# Substitutions in a nanobody against a Caldicellulosiruptor PD-(D/E)XK nuclease domain protein

The target was a PD-(D/E)XK nuclease domain-containing protein from Caldicellulosiruptor.

Target sequence: MSPGGRGTRTGRVHEKLIKQALLEDCGEDFEEQVVVGNDLFGNKYKADFVLNDEIIISAKWQQTRGTAEQKIVYEIITLVKILKENPKYKKAYIIISGTGYTKKAKDFYLNQKHVEYIKEGNLVEIISFEDFVKRSNLKLL

Starting nanobody (VHH), numbered sequentially and not by an antibody scheme: QLQLVESGGGLVQAGGSMRLSCAASRNIDDMTMGWHRQAPGKQRELVAKILDDSTPYADSVKGRFTISRDNTKNTVYLQMNSLKVEDTAVYYCAAFVFGDLDAYWGQGTQVTVSS

In silico complex, binder last:
């Protein structure tokens, strides 16, 4: 399930950069590939990273256009469910990267417009890699 | 936009106590908020942060400092006990607002611990 081997070389590079940022700011306060609950259909959900045993981090990169931007909605709802069922998790981030997201999808997700349509959607924040690095460096994830 | 205003800094003797306050211009329930400090000649560093009921601390202040918040007053506090000369710094309140790109910072309040 590790994202490093799933997509392309670029996907593995982005995940390494996320890990490197976490190591710089958090040391060994994070875990990788953590089962944090079940998705909407009862299958185990593995988070790419869990920071401080409280913050779920999902890395989503897409270099070419496809249906991945539509699947982010499913992941938001799944993460909301997981957070409600597991109160030790306080928040989730979805980090989107790559050139495969349309401008309209980026505008929708990065401006958090999902909260207009998804109950308790503010438990999940979608951020760019740049914003993730800024927050990690300030230790305000 | 969010405005953050710190208060409570000043001069204190080593071993003493001080409480900093950070008043926000709006509701803070969903924000990650924190206190950073910058000592002379050093880089700004996190002191404590608060998200919901989670309150991580820097190792250098653990057991001596307590971060808390009062959501009815939109205020975050930093209670600093057993102060050391090494705690001398400008203390900044910081927040990331859901959906905003950059952190919001207060103006900072000076804390000076004399021996």
């Amino acid at each position: 399930m590790s994202p490093g081997g799933r997509g392309t070389r670029t996907g593995r590079v982005h995940e390494k950069l996320i890990k490197q940022a976490l190591l710089e700011d958090c040391g060994e306060d994070f875990e990788e590939q953590v089962v944090v609950g079940n998705d909407l259909f009862g299958n185990k959900y593995k988070a790419d990273f869990v920071l401080n045993d409280e913050i779920i981090i999902s890395a989503k990169w897409q270099q070419t256009r496809g249906t991945a931007e539509q699947k982010i909605v499913y992941e938001i709802i799944t993460l909301v469910k997981i957070l409600k069922e597991n109160p030790k998790y306080k928040k989730a981030y979805i980090i989107i990267s790559g050139t495969g997201y349309t401008k309209k999808a980026k505008d929708f997700y990065l401006n958090q417009k999902h909260v207009e349509y998804i109950k308790e959607g503010n438990l999940v924040e979608i951020i760019s890699f740049e914003d993730f690095v800024k927050r990690s460096n300030l230790k305000l994830l | 936009q969010l405005q953050l205003v710190e208060s409570g800094g000043g001069l204190v003797q080593a071993g003493g106590s001080m409480r900093l306050s950070c008043a926000a211009s709006r509701n803070i329930d969903d924000m990650t908020m924190g206190w950073h400090r910058q000592a002379p000649g050093k880089q700004r560093e996190l002191v404590a942060k608060i998200l919901d009921d989670s309150t991580p601390y820097a190792d250098s202040v653990k057991g001596r400092f307590t971060i808390s918040r009062d959501n009815t007053k939109n205020t975050v506090y930093l209670q600093m006990n057993s102060l050391k000369v090494e705690d001398t710094a400008v203390y900044y309140c910081a927040a990331f607002v859901f959906g905003d790109l950059d952190a919001y910072w207060g103006q900072g309040t000076q804390v000076t611990v004399s021996s």

All structures and binding outcomes here were estimated computationally, and none has been measured.

## T32F

The first variant put phenylalanine in place of CDR1 residue T32, which rested against target L140. The predicted interface was much worse than that of the start, which remained the working design. No reliable pose emerged, but the ring was probably too large for the space threonine had occupied.

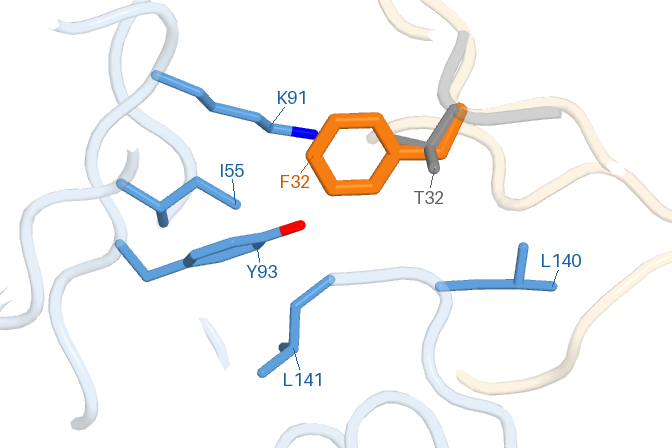
T32F overlaid on the earlier pose, with the old side chain gray, the new one orange, and target residues including K91, L140 and L141 blue. Here and below, any dashes link polar atoms that lie close in one sampled model; the text counts only contacts that most of the models share.

## S54R

S54 in CDR2 formed a hydrogen bond with target E54. S54R was predicted to weaken binding and was dropped. The binder could not be placed with confidence. Arginine can pair with glutamate, but it may have been too long for a contact made at serine's distance.

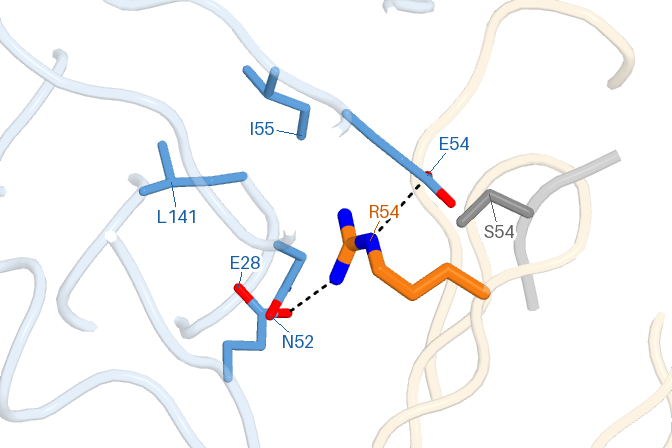
S54R with target E28, N52, E54, I55 and L141.

## F98I

F98 in CDR3 lay against target Q112, V115, N122, V124 and E125. In the models, F98I appeared to impair binding, so phenylalanine stayed. The pose was uncertain, though a smaller, branched side chain would plausibly cover this patch less well than a flat ring.

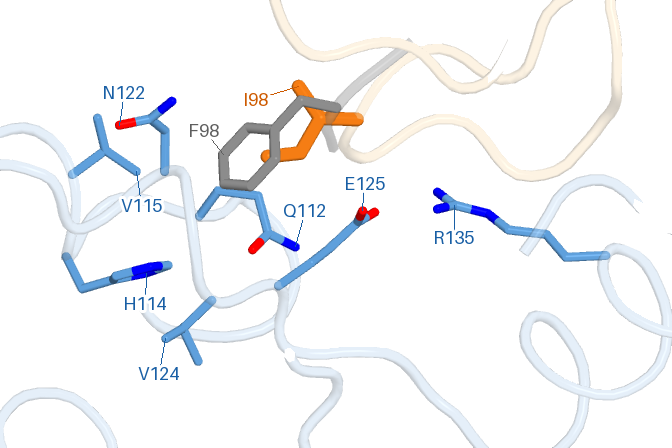
F98I with target residues including Q112, V115, N122, V124 and E125.

## A95L

A95, at the base of CDR3, had no consistent contact with the target. Bearing A95L, the binder was expected to bind far less strongly, and alanine was retained. There was no dependable pose to explain this. One possibility is that leucine crowded the nanobody's own structure and displaced the loop.

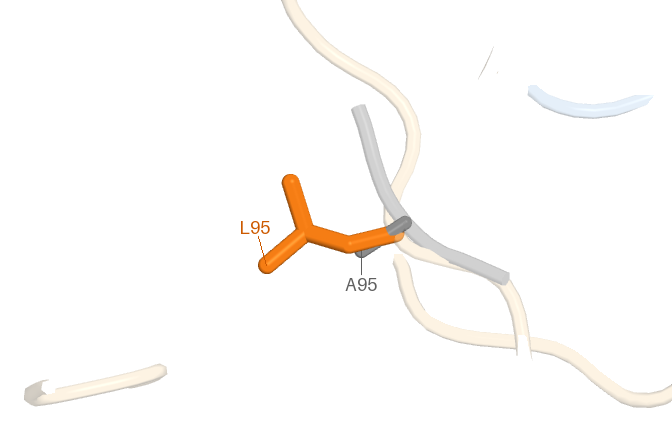
A95L overlaid on the earlier pose, with no target residue near enough to draw.

## F96D

F96 in CDR3 packed against target R135, L138 and L140. The computed interface for F96D was much worse than the working design's, and the substitution was discarded. No clear binding arrangement was found. Any attraction to R135 probably could not repay the cost of putting a charge beside two leucines.

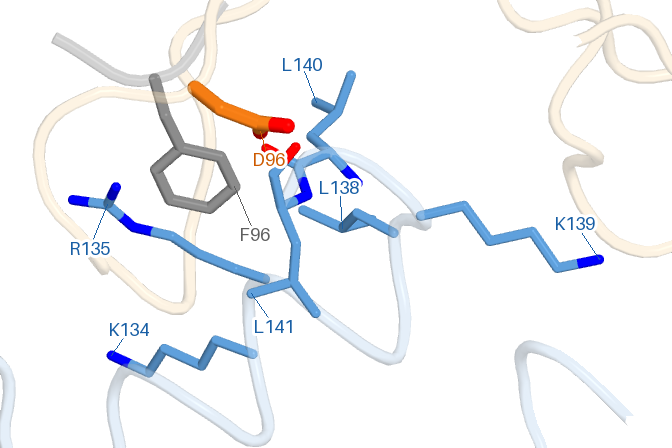
F96D overlaid on the earlier pose, near target R135, L138 and L140.

## L101P

L101 in CDR3 only grazed target D131 and K134. L101P greatly improved predicted binding and became part of the working design.

The backbone of P101 formed a hydrogen bond with target K134, and binder F96 now also packed against that lysine. Binder K49 moved its hydrogen bond from the backbone of target K139 to that of L141. Proline restricts backbone rotation, so it may have held CDR3 in a shape suited to the target helix carrying D131, K134 and R135.

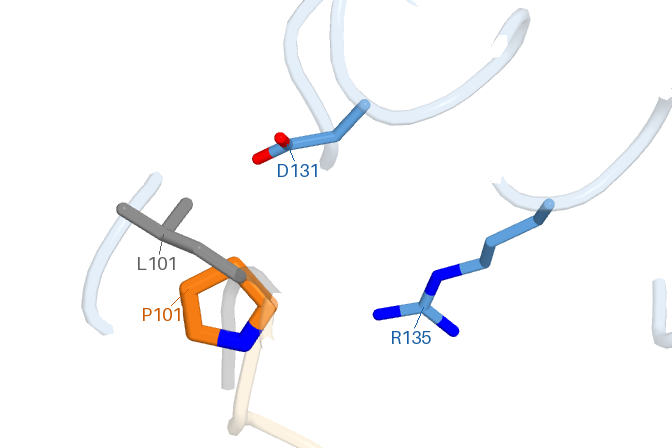
L101P with target D131 and R135.

## F96I

Binder F96 now touched target K134, R135, L138 and L140. F96I appeared to improve modelled binding and was carried forward with L101P.

I96 touched only R135 and L140, and binder P101 lost its hydrogen bond to target K134. However, binder T32 gained a hydrogen bond to target K91, binder D52 gained a salt bridge to target K90, and binder K49 returned to the backbone of target K139. A more compact side chain that was still hydrophobic may have let the other loops settle closer.

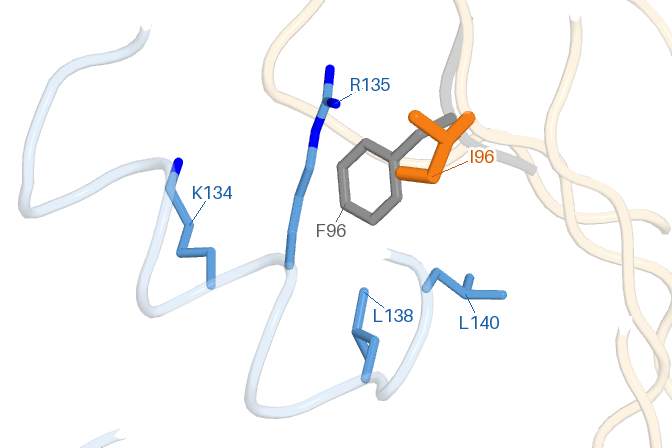
F96I with target K134, R135, L138 and L140.

## T32V

Binder T32 hydrogen-bonded to target K91 and leaned on L140. With T32V, the binder was predicted to bind about as strongly, so threonine stayed. Valine kept the L140 contact without the hydrogen bond. Binder L51 lost contact with target K91, and binder V97 lost a backbone hydrogen bond to target R135. Taken with T32F, this suggested that size mattered more here than the hydroxyl.

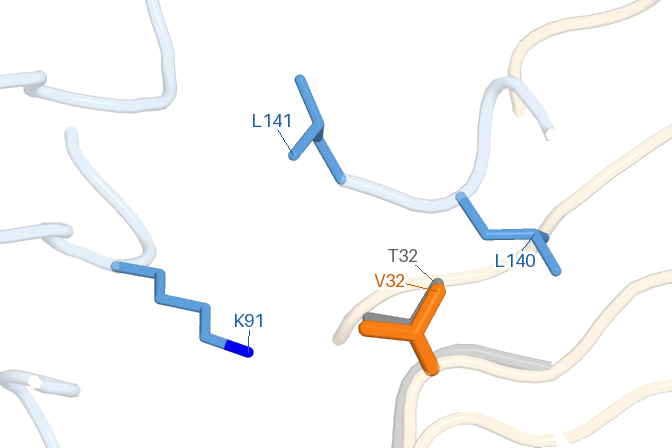
T32V with target K91, L140 and L141.

## D53L

D53 in CDR2 formed a salt bridge with target K90. The predicted interface for D53L was about equal to that of the working design, which was left unchanged.

L53 packed against target E54, K88 and K90 and made a backbone hydrogen bond to E54. Binder L51 shifted from target K90 and K91 to N52 and E54, while binder D52 exchanged its K90 salt bridge for a backbone hydrogen bond to E54. The new contacts seem to have roughly offset the lost charge pairs.

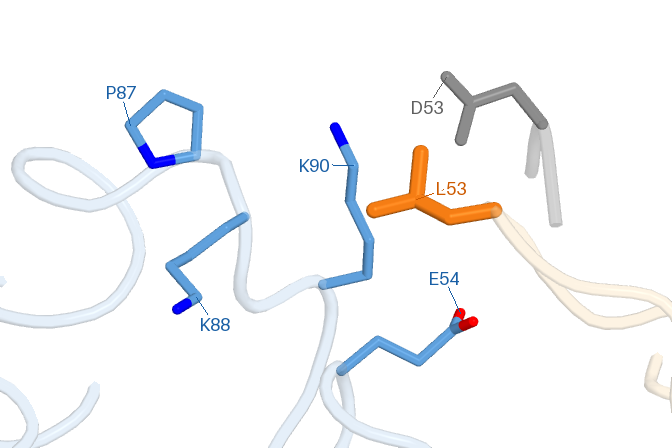
D53L with target E54, P87, K88 and K90.

## F98D

Binder F98 still covered target Q112, V115, N122, V124 and E125. F98D sharply weakened predicted binding and was rejected. The models gave no trustworthy pose. Aspartate would probably leave the two valines uncovered while bringing a negative charge close to E125.

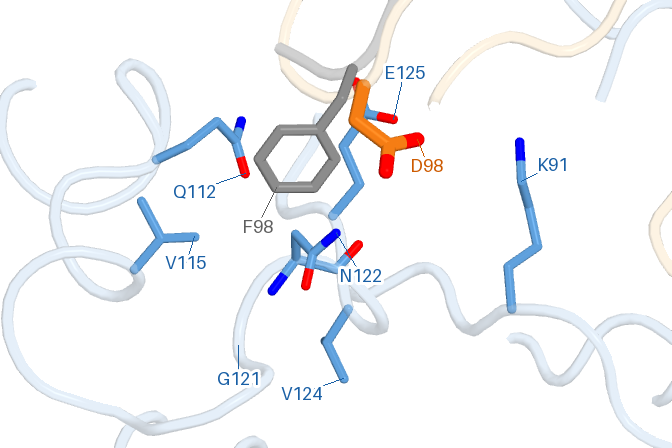
F98D overlaid on the earlier pose, near target V115, N122, V124 and E125.

## G99R

G99 in CDR3 hydrogen-bonded through its backbone to target E125. G99R appeared to impair computed binding, and glycine was kept.

R99 reached the backbone of target N111 and lay against Q112, and binder K49 gained a salt bridge to target E28. The E125 bond disappeared, as did the one between binder V97 and target R135. Glycine may have allowed a close backbone approach that was worth more than the added contacts.

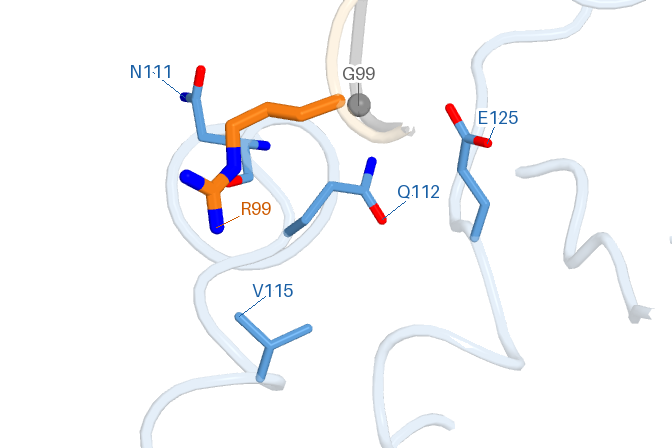
G99R with target N111, Q112, V115 and E125.

## F98R

This variant put arginine in place of binder F98, whose ring touched both target valines, V115 and V124, along with Q112, N122 and E125. The resulting binder was expected to bind much less strongly and was set aside.

R98 retained only N122 and E125. Binder T32, D52 and P101 also lost interactions with target K91, K90 and D131, respectively. No salt bridge to E125 appeared, and the patch seemed to need nonpolar coverage more than an opposite charge.

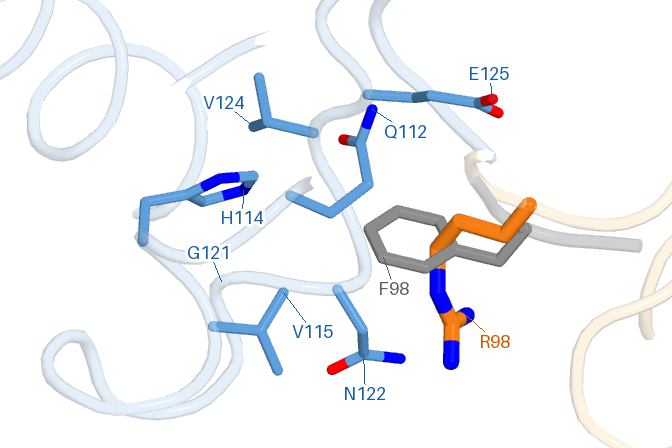
F98R with target residues including Q112, V115, N122, V124 and E125.

## L51I

L51 in CDR2 nestled against target I55, K90 and K91. The modelled interface for L51I was worse than the working design's, so leucine remained.

I51 reached only K90, and binder D52 lost its salt bridge to that lysine. New packing of binder A94 and I96 against target L140 and L141, respectively, did not compensate. Isoleucine branches nearer the backbone than leucine, which probably spoiled the fit.

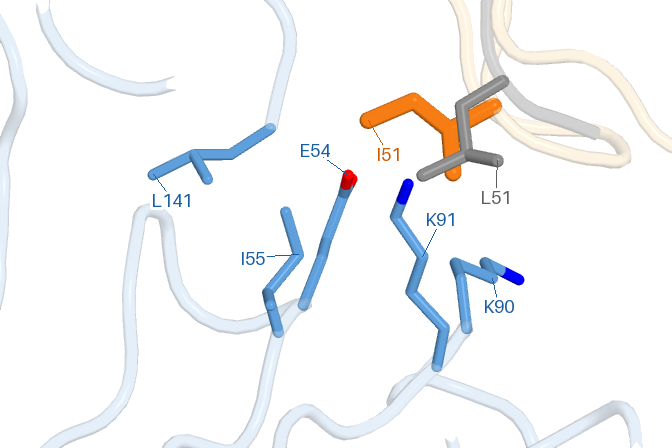
L51I with target E54, I55, K90, K91 and L141.

## D100L

D100 in CDR3 made a backbone hydrogen bond to target R135. D100L had essentially no effect on predicted binding and was not adopted. Leucine preserved that bond, although binder T32 lost its bond to target K91. The position was probably tolerant because its contact came from the main chain.

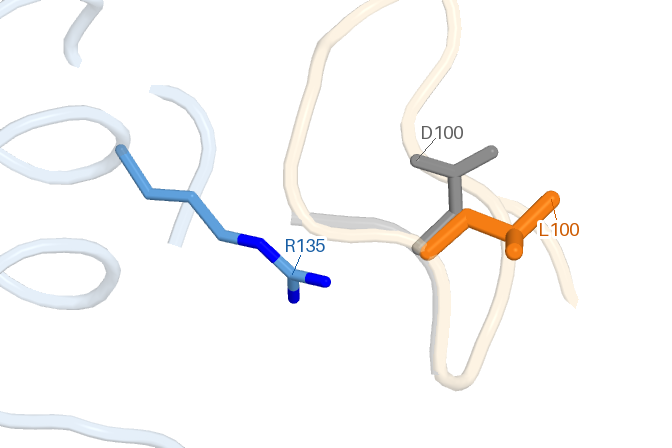
D100L with target R135.

## L51T

Binder L51, still against target I55, K90 and K91, was next changed to threonine. In the predictions, L51T appeared to impair binding severely, and it was discarded.

T51 made no lasting target contact. Binder D52 again lost its salt bridge to target K90, though binder D53 gained packing there. Both substitutions at position 51 suggested a need for leucine's reach and nonpolar surface.

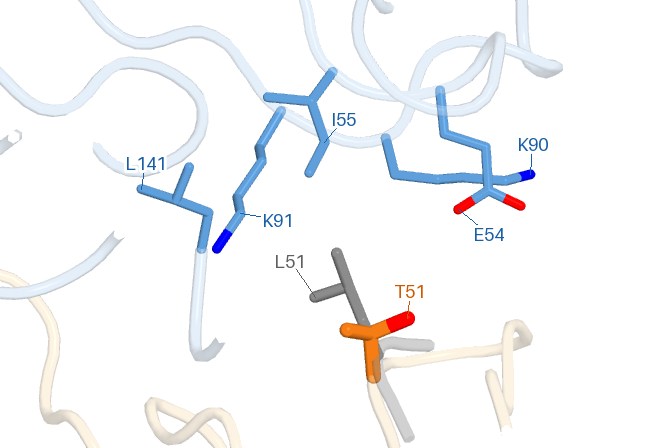
L51T with target E54, I55, K90, K91 and L141.

## D30K

D30 in CDR1 only brushed target N122. Bearing D30K, the binder was predicted to bind more strongly, and the substitution joined L101P+F96I in the working design.

K30 itself had no persistent target contact. Binder T32 gained a hydrogen bond to the backbone of target L141 and binder K49 a salt bridge to target E28, while binder V97 lost its bond to target R135. The benefit was presumably indirect, through loop shape or longer-range electrostatics, but the contacts did not establish a cause.

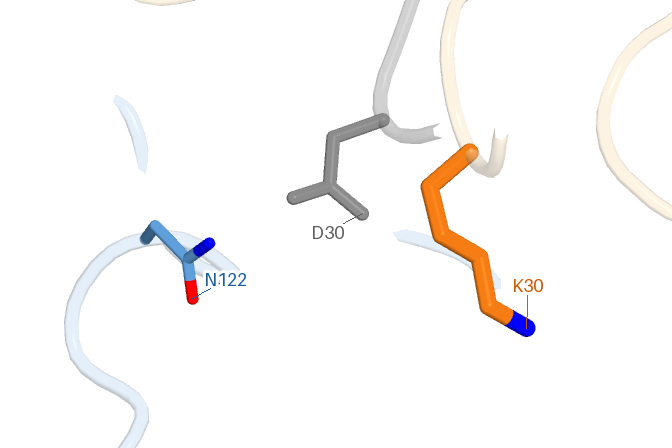
D30K with target N122.

## F98R again

Arginine was tried at binder position 98 in the updated working design, where phenylalanine still touched target Q112, V115, N122, V124 and E125. The predicted interface was worse, and F98 stayed.

R98 kept Q112 this time, along with N122 and E125, but again missed both valines, which was the likely cost. Binder K49 took over from T32 in bonding to the backbone of target L141, and binder V97 regained its bond to target R135.

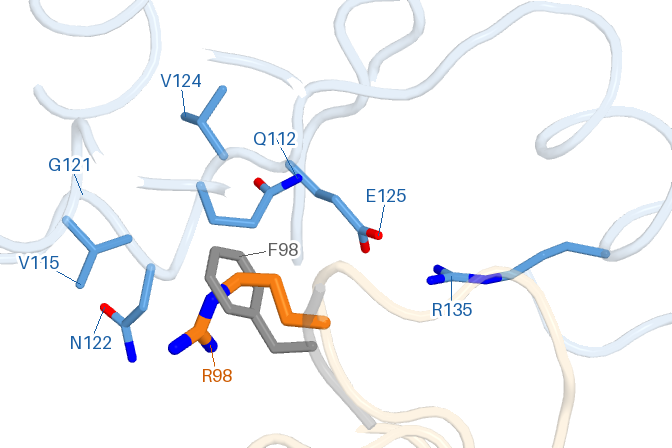
F98R with target residues including Q112, V115, N122, V124, E125 and R135.

## A103Y

A103 in CDR3 made only glancing contact with target L138 and L140. A103Y greatly weakened predicted binding, so the working design kept alanine.

Y103 lay against target K134 and L138, but binder D102 lost its salt bridge to K134, and binder P101 no longer rested on target D131. The bulky ring probably pushed the neighbouring CDR3 residues away from the target helix, costing more than its own contacts added.

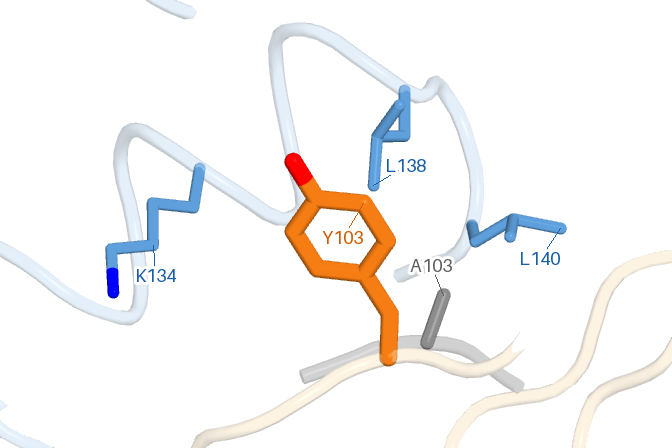
A103Y with target K134, L138 and L140.

## The resulting design and the target's preferences

The best design in the series was D30K+F96I+L101P, with predicted binding far better than that of the start.

Final sequence: QLQLVESGGGLVQAGGSMRLSCAASRNIDKMTMGWHRQAPGKQRELVAKILDDSTPYADSVKGRFTISRDNTKNTVYLQMNSLKVEDTAVYYCAAIVFGDPDAYWGQGTQVTVSS

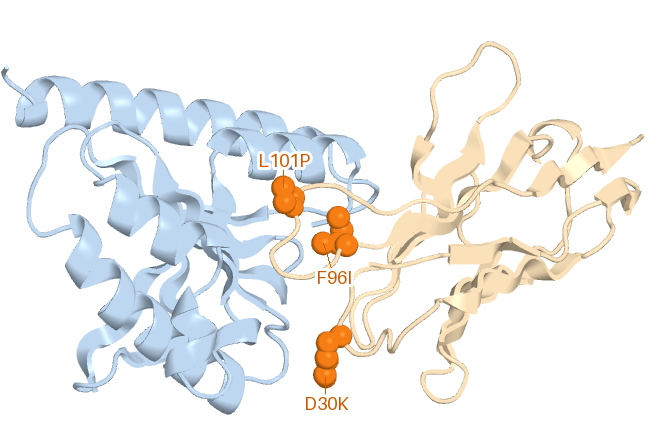
The whole final complex, with the target pale blue, the binder pale orange and the side chains that differ from the start as orange spheres.

In CDR3, the predictions favored phenylalanine at 98 over target V115 and V124, and a compact hydrophobic residue at 96 against target R135 and L140. They also favored alanine at 95, glycine at 99 and proline at 101, probably for loop shape.

Elsewhere they preferred leucine at binder 51 against target I55, K90 and K91, threonine or valine at 32 beside target L140, serine over arginine at 54, and lysine over aspartate at 30. Binder D102 paired with target K134, and framework residues H36, L46 and W105 met target L138 to L140, although none of these four was varied. Binder positions 53 and 100 accepted leucine without a predicted gain.

The changes to avoid, according to the predictions, were added bulk at binder 32, 95 and 103, aspartate at 96, charge or loss of the ring at 98, beta-branched residues at 51, and arginine in place of the small residues at 54 and 99.